Reading the interface of a minibinder against a DUF3368 protein

The target is a DUF3368 domain-containing protein from Hanamia caeni, possibly just one domain of it. Its site combines helices and loops, with exposed leucines among charged side chains. The binder has 84 residues and makes contact mainly through its third helix. All structures and binding outcomes here come from computation, not measurement.

Target: MVVVSDTSPVVCLIHLKQTNLLEKLFAQVLIPHSVYKELLQSDIIDNYFLHQNPFFKIKNPVNTAIVKKLGKQLDIGESEAIALSIEEKPEFLLIDESLGREIALQYNLSIKGTLGILLLGKQRKYLSEIKPLIFILQNEINFRIKPSLLQLVLQQANEQ

Starting binder: QSSSASASERLAQRAIAMMDSGNVDIAEIRAIMAEQAKEVAYLQEQIEANEGSPELEGLKEQLRKLRSVRGDLRAISYDIYPDQ

Computed backbone of the complex, before any changes:
Amino acid sequence: MVVVSDTSPVVCLIHLKQTNLLEKLFAQVLIPHSVYKELLQSDIIDNYFLHQNPFFKIKNPVNTAIVKKLGKQLDIGESEAIALSIEEKPEFLLIDESLGREIALQYNLSIKGTLGILLLGKQRKYLSEIKPLIFILQNEINFRIKPSLLQLVLQQANEQ
Amino acid sequence: QSSSASASERLAQRAIAMMDSGNVDIAEIRAIMAEQAKEVAYLQEQIEANEGSPELEGLKEQLRKLRSVRGDLRAISYDIYPDQ
Repeated sequence: MVVVSDTSPVVCLIHLKQTNLLEKLFAQVLIPHSVYKELLQSDIIDNYFLHQNPFFKIKNPVNTAIVKKLGKQLDIGESEAIALSIEEKPEFLLIDESLGREIALQYNLSIKGTLGILLLGKQRKYLSEIKPLIFILQNEINFRIKPSLLQLVLQQANEQ
Repeated sequence: QSSSASASERLAQRAIAMMDSGNVDIAEIRAIMAEQAKEVAYLQEQIEANEGSPELEGLKEQLRKLRSVRGDLRAISYDIYPDQ
């Protein structure tokens, strides 16, 4: 199973110290160079990250015209992640940002966000609880989620 | 207030009620999303047609509110209940 990821889901899982969850759920995670550069420039990862996590691979979209078109509304990481997903037809595009998600769906891409990844991780029994992990994201990196939506997530996880 | 704004508010209120109750009918969520997609397209056309008019800011606010609700419904449909 191959996925393409934008920046935010990777940031969230690194912060939770759950990068191994991505390996367990997805055999390969493709990131565009622009996403890798964002992670590196933000000191989220270092130069050894790809060596230490070989299930991550840098891959760039070939169709620069689509990247330019998407760049009219989206940042370069999102634009390249969507363009790459059109070419690769991954199981999911991992993406959290609202406009990026909307545009990805217009291209008939399958999407999954950080909350969906955590729910899947619990369903596959790789995580025992997701409520504390979501709390960490909210309190430490300002991951925003409406209370009613969080209630549905926890209900699906049986963690009310 | 316009008919369109009232219709948008009713769709949003149905979705909010479903979320607040915890009793989500995913087929109804997807039907609401489909109707809202038509309204997004309509509002975008009206915004383009009303450049420089007094109605422009009201139309933009309607679109912003609609997109906010749609973000929640996408999370429900694709992250929380992906298997239908």

Each candidate mutates the best design so far and is compared with it. Mutated residues are always the binder's.

1. Phenylalanine goes in place of Val24, a loop residue against target Leu152, and asparagine in place of Asp72, which forms a salt bridge from helix 3 to target Lys146. The modelled interaction gets much weaker, with no reliable binding pose. Lost charge pairing or added bulk could be responsible.

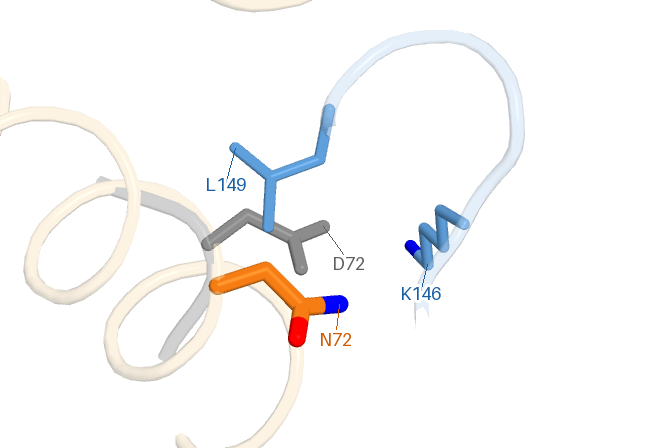
Asn72 overlaid on the earlier pose near target Lys146 and Leu149, with old side chains gray, new ones orange and target residues blue. Dashes in these pictures mark polar contacts in a single prediction; some don't hold up in repeat predictions, and the text doesn't count them.

2. Asparagine in place of Asp72 again removes the charge facing target Lys146, now with threonine in place of Pro82, a tail residue grazing target Lys112. The predicted loss is large, and the binder finds no dependable position. The shared mutation casts suspicion on Asn72, although it is never tested alone.

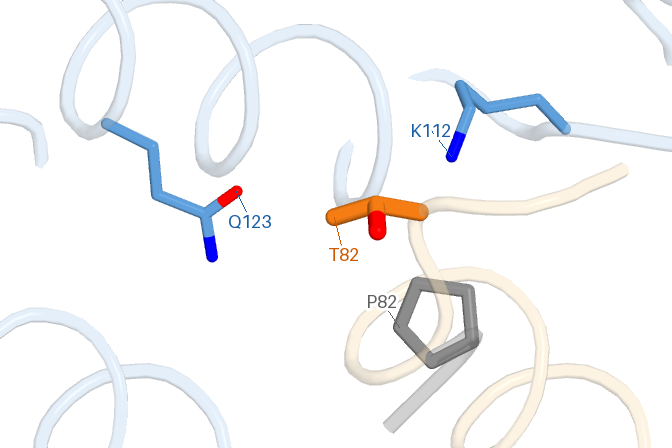
Thr82 overlaid on the earlier pose near target Lys112 and Gln123.

3. This candidate has tryptophan in place of Tyr78, which rests on target Leu105 and Ile111 from helix 3, and aspartate in place of Pro82, beside target Lys112. It is expected to be a far weaker binder. Its placement is uncertain; perhaps the larger ring fits poorly, or the tail needs proline's stiffness.

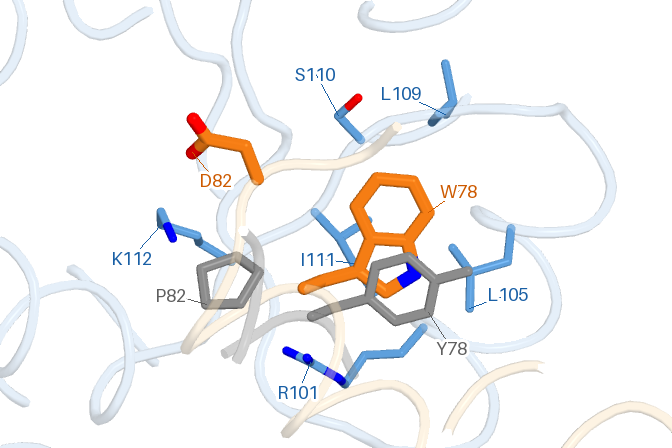
Trp78 and Asp82 with target Leu105, Ile111 and Lys112.

4. Isoleucine goes in place of Met19, which meets target Leu152 from helix 1, and glutamine in place of Arg74 in helix 3, which hydrogen-bonds to target Ser98 and lies against Glu102 and Leu105. The predicted effect is positive, and both mutations carry forward. Ile19 touches target Ser148, while Gln74 contacts target Arg101 and Leu105 and hydrogen-bonds to Glu102. Binder Arg67 reaches target Leu99 and binder Arg70 pairs with Glu102, though binder Gly22 loses its hydrogen bond to target Gln155. Removing a positive charge near Arg101 may help, but neither mutation is isolated.

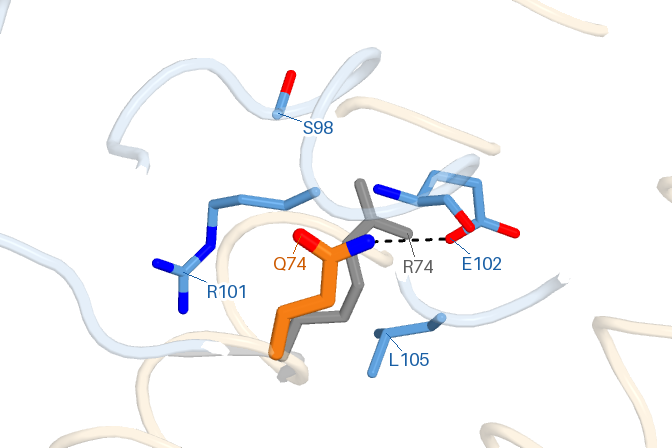
Gln74 in place of Arg74, with target Ser98, Arg101, Glu102 and Leu105.

5. Next come lysine in place of Val24, against target Leu152, and tryptophan in place of Arg70, the helix 3 partner of target Glu102. This is predicted to weaken binding sharply. Trp70 lies on Glu102 and Leu105, and binder Arg67 takes over the salt bridge, but Lys24 only brushes target Gln155. The Ile19 contact with Ser148 and the Gln74 hydrogen bond also disappear. Giving up hydrophobic cover on Leu152 is one plausible cost.

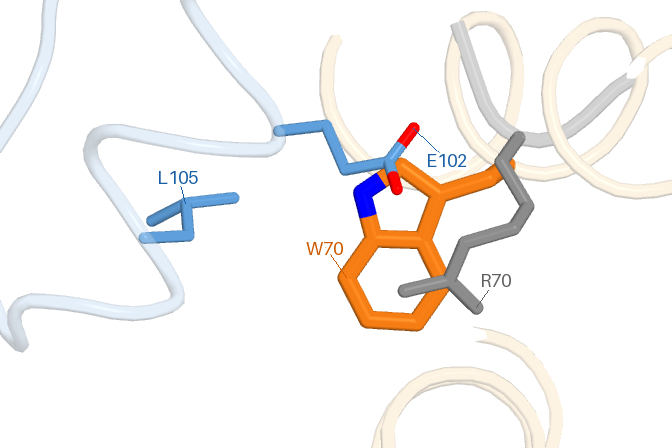
Trp70 with target Glu102 and Leu105.

6. Arginine goes in place of Gln44, which skims target Gln106 from helix 2, and glycine in place of Ile80, which sits in helix 3 against target Leu119, Leu152, Val153 and Gln156. A large predicted loss follows, with no trustworthy pose. Glycine is the likelier cause, since it empties a largely hydrophobic patch and favors helices poorly.

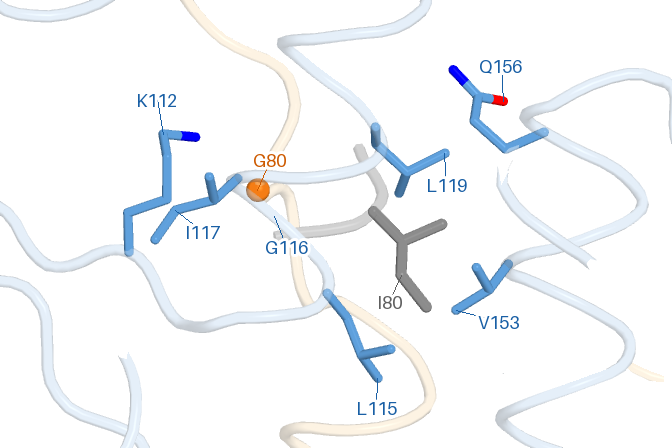
Gly80 overlaid on the earlier pose near target Leu119, Val153 and Gln156.

7. Here glutamate in place of Arg70 reverses the charge facing target Glu102, and leucine in place of Ile80 reshapes the side chain on the Leu119 patch. The modelled interaction gets weaker. Leu80 keeps the same neighbors and adds a backbone hydrogen bond to target Gln156. Glu70 puts two negative charges close together, probably the greater problem, and binder Gln74 shifts from Glu102 and Leu105 toward Ser98.

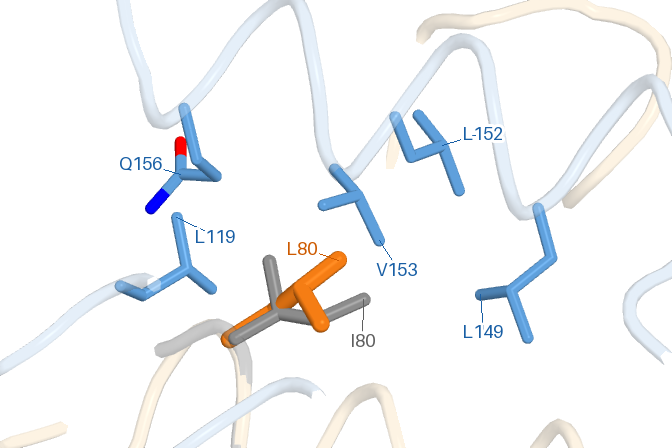
Leu80 with target Leu119, Leu152, Val153 and Gln156.

8. The tail gets arginine in place of Pro82 and asparagine in place of Asp83, which lightly touch target Lys112 and Gln123 respectively. The predicted effect is strongly negative, and no convincing pose emerges. Such faint contacts do not explain it, though every candidate replacing Pro82 has lost its pose.

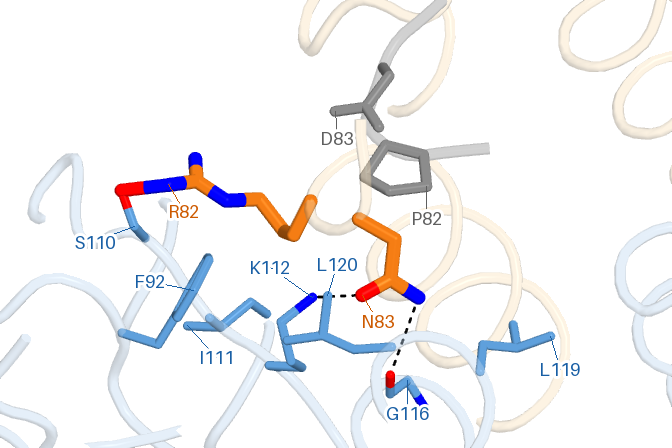
Arg82 and Asn83 with target Ile111, Lys112, Leu119 and Leu120.

9. Lysine goes in place of Gln44, near target Gln106, and glycine in place of Gln74, which contacts target Arg101, Glu102 and Leu105. Binding is predicted to weaken greatly. Lys44 makes no lasting contact and Gly74 hardly reaches Leu105. New salt bridges form, but binder Ile76 leaves target Leu149 and binder Ile80 leaves Leu152, suggesting that glycine unsettles helix 3.

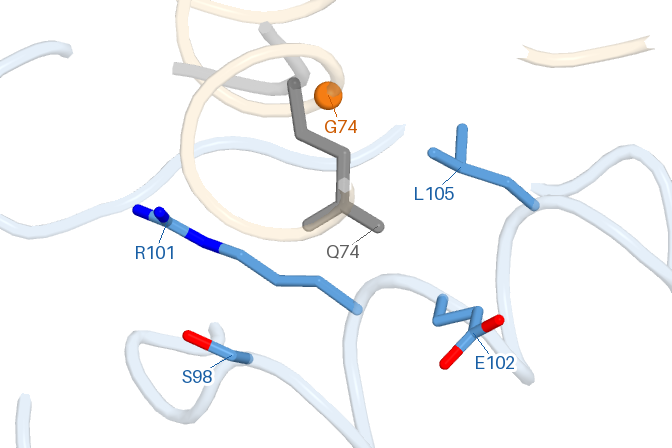
Gly74 with target Ser98, Arg101, Glu102 and Leu105.

10. This candidate puts leucine in place of Ile19, against target Ser148, and glutamate in place of Asp79. From helix 3, that aspartate pairs with target Arg101, hydrogen-bonds to the Gly113 backbone and touches Gly116. The result is a large predicted loss. Glu79 keeps those interactions and adds more, but Leu19 barely reaches the target, and binder Tyr78 comes off target Ile111. The longer acid may push its helix out of position.

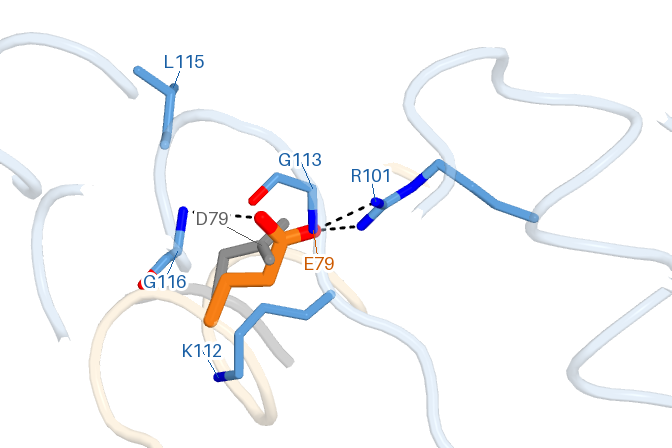
Glu79 with target Arg101, Lys112, Gly113 and Gly116.

11. Arginine goes in place of Tyr78, on target Leu105 and Ile111, and glutamine in place of Tyr81, a loop residue on target Gln156. The modelled interaction gets far weaker, and the pose becomes unreliable. Losing both rings probably removes useful packing, and arginine would bring positive charge near target Arg101 and Lys112.

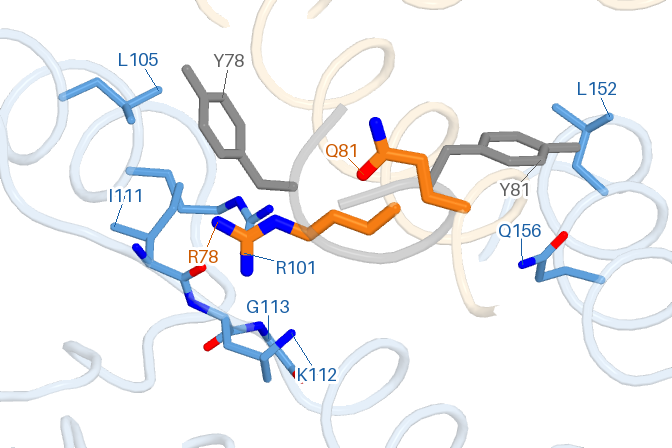
Arg78 and Gln81 overlaid on the earlier pose near target Leu105, Ile111 and Gln156.

12. Threonine in place of Asp72 and tyrosine in place of Asp79 remove the acids paired with target Lys146 and Arg101. This candidate is expected to be a much weaker binder. No pose is well supported. Besides the lost salt bridges, a ring may be too large to sit against the target's glycines.

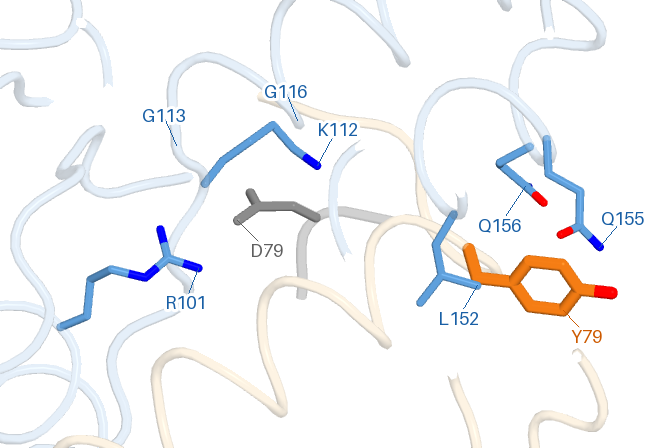
Tyr79 overlaid on the earlier pose near target Arg101, Gly113 and Gly116.

13. Glutamine goes in place of Val40, which grazes target Glu102 and Gln106 from helix 2, and leucine in place of Arg67, which touches target Leu99 from helix 3. The predicted effect is negative. Gln40 stays marginal and Leu67 has no consistent contact, so arginine's reach and charge may matter here.

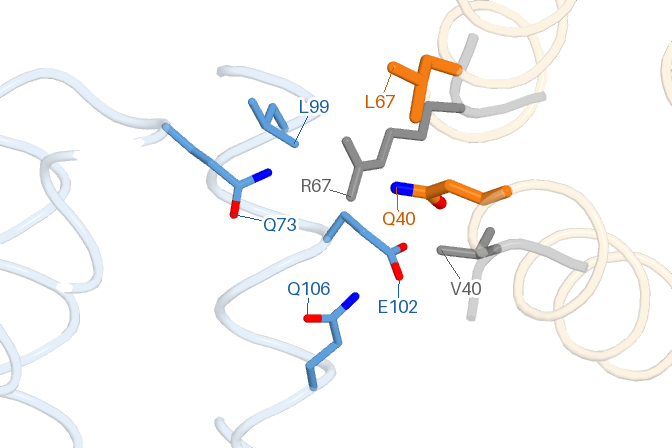
Leu67 and Gln40 with target Leu99, Glu102 and Gln106.

14. Now tyrosine goes in place of Gln44, at the edge of target Gln106, and isoleucine in place of Asp72, paired with target Lys146. The modelled interaction weakens. Tyr44 only skims target Gln73 and Gln106, and binder Gln74 loses touch with Arg101. Ile72 still lies against Lys146, but that packing apparently cannot replace the salt bridge.

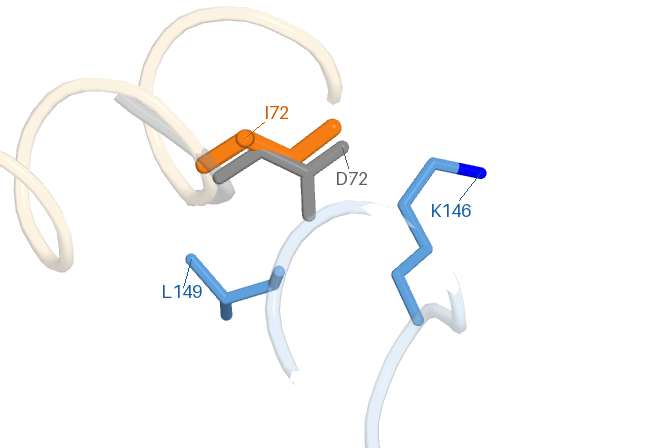
Ile72 with target Lys146 and Leu149.

15. The mutations are isoleucine in place of Gln74, which contacts target Arg101 and Leu105 and hydrogen-bonds to Glu102, and valine in place of Asp83, just touching target Gln123. They are predicted to strengthen binding, and both are kept. Ile74 packs against the same residues without the hydrogen bond, while Val83 has no stable contact. Hydrophobic packing on Leu105 and the carbon stretches of its charged neighbors is a likely reason, though Val83 may contribute.

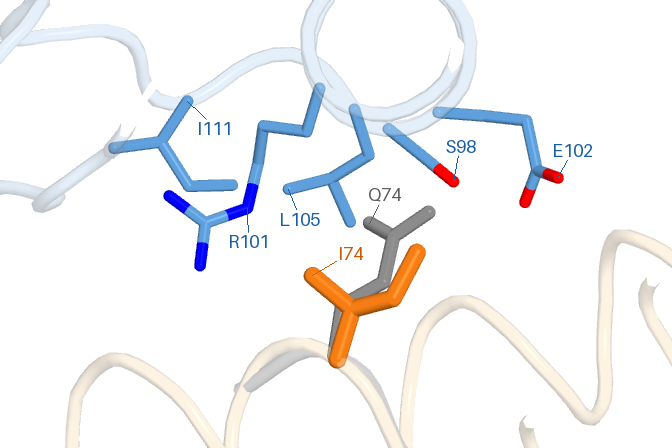
Ile74 with target Arg101, Glu102 and Leu105.

16. Asparagine goes in place of Asp79, the partner of target Arg101, and in place of the terminal Gln84, which brushes target Gln123. The outcome is a predicted loss. Asn79 hydrogen-bonds to the backbone of target Gly113 and Gly116 but forms no salt bridge, and Asn84 makes no steady contact. With the shape at 79 nearly unchanged, the missing charge is the natural suspect.

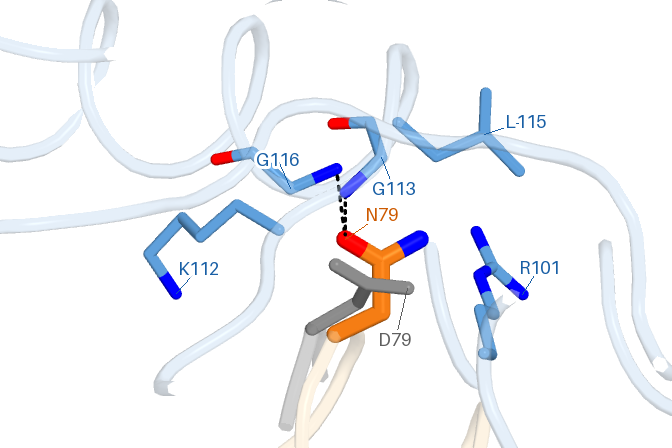
Asn79 with target Arg101, Gly113 and Gly116.

17. Histidine goes in place of Arg70, paired with target Glu102, and leucine in place of Ala75, which scarcely reaches target Arg101 and Leu149 from helix 3. There is a predicted gain, and both mutations stay. Leu75 packs against target Leu115 and Leu149, plausibly filling space that alanine left open. His70 still touches Glu102, while binder Arg67 assumes the salt bridge. Binder Ile19 also gains Leu149 and Asp79 hydrogen-bonds to Gly116, though Ile74 leaves Arg101. The credit cannot be divided between the mutations.

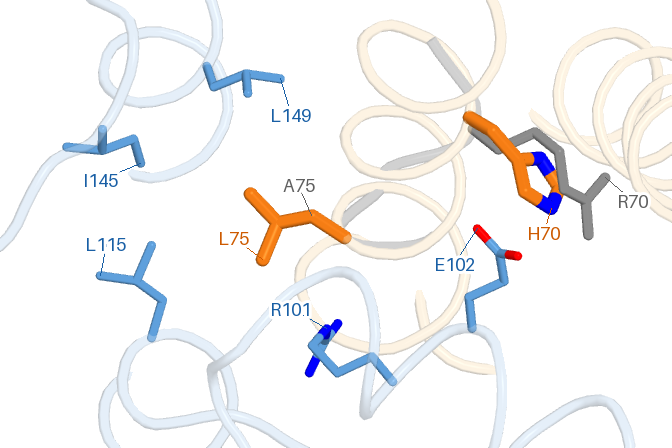
Leu75 and His70 with target Glu102, Leu115 and Leu149.

Candidate 17 is the best overall, carrying Ile19, His70, Ile74, Leu75 and Val83. Its interface is modelled with confidence, and it is expected to be a much stronger binder than the starting design.

Final binder: QSSSASASERLAQRAIAMIDSGNVDIAEIRAIMAEQAKEVAYLQEQIEANEGSPELEGLKEQLRKLRSVHGDLILISYDIYPVQ

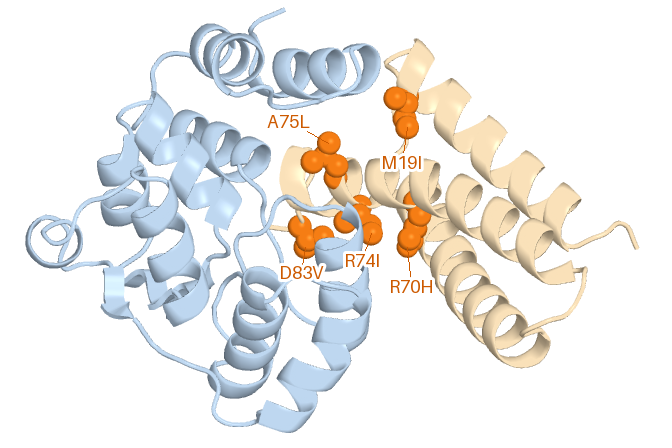
The final complex, with the target pale blue, the binder pale orange and side chains that differ from the start as orange spheres.

For this target, the predictions favor a helix that combines aliphatic packing with well-placed charges. Binder Ile74 covers target Leu105, while Leu75, Ile76 and Ile80, supported by Ile19 and Val24, cover the surface formed by target Leu115, Leu149, Leu152 and Val153. Tyrosines at 78 and 81 rest on target Leu105 and Ile111, and on Gln156, respectively.

The favored charges are aspartate at 72 for target Lys146, aspartate at 79 for target Arg101 and the nearby glycine backbone, and an arginine within reach of target Glu102, supplied in the end by position 67.

The predictions argue against glycine at 74 or 80, an acid at 70, a longer or neutral residue at 79, lysine or phenylalanine at 24, and replacing Asp72, Tyr78 or Pro82. Because every candidate changes two residues, each of these position-by-position preferences remains an inference.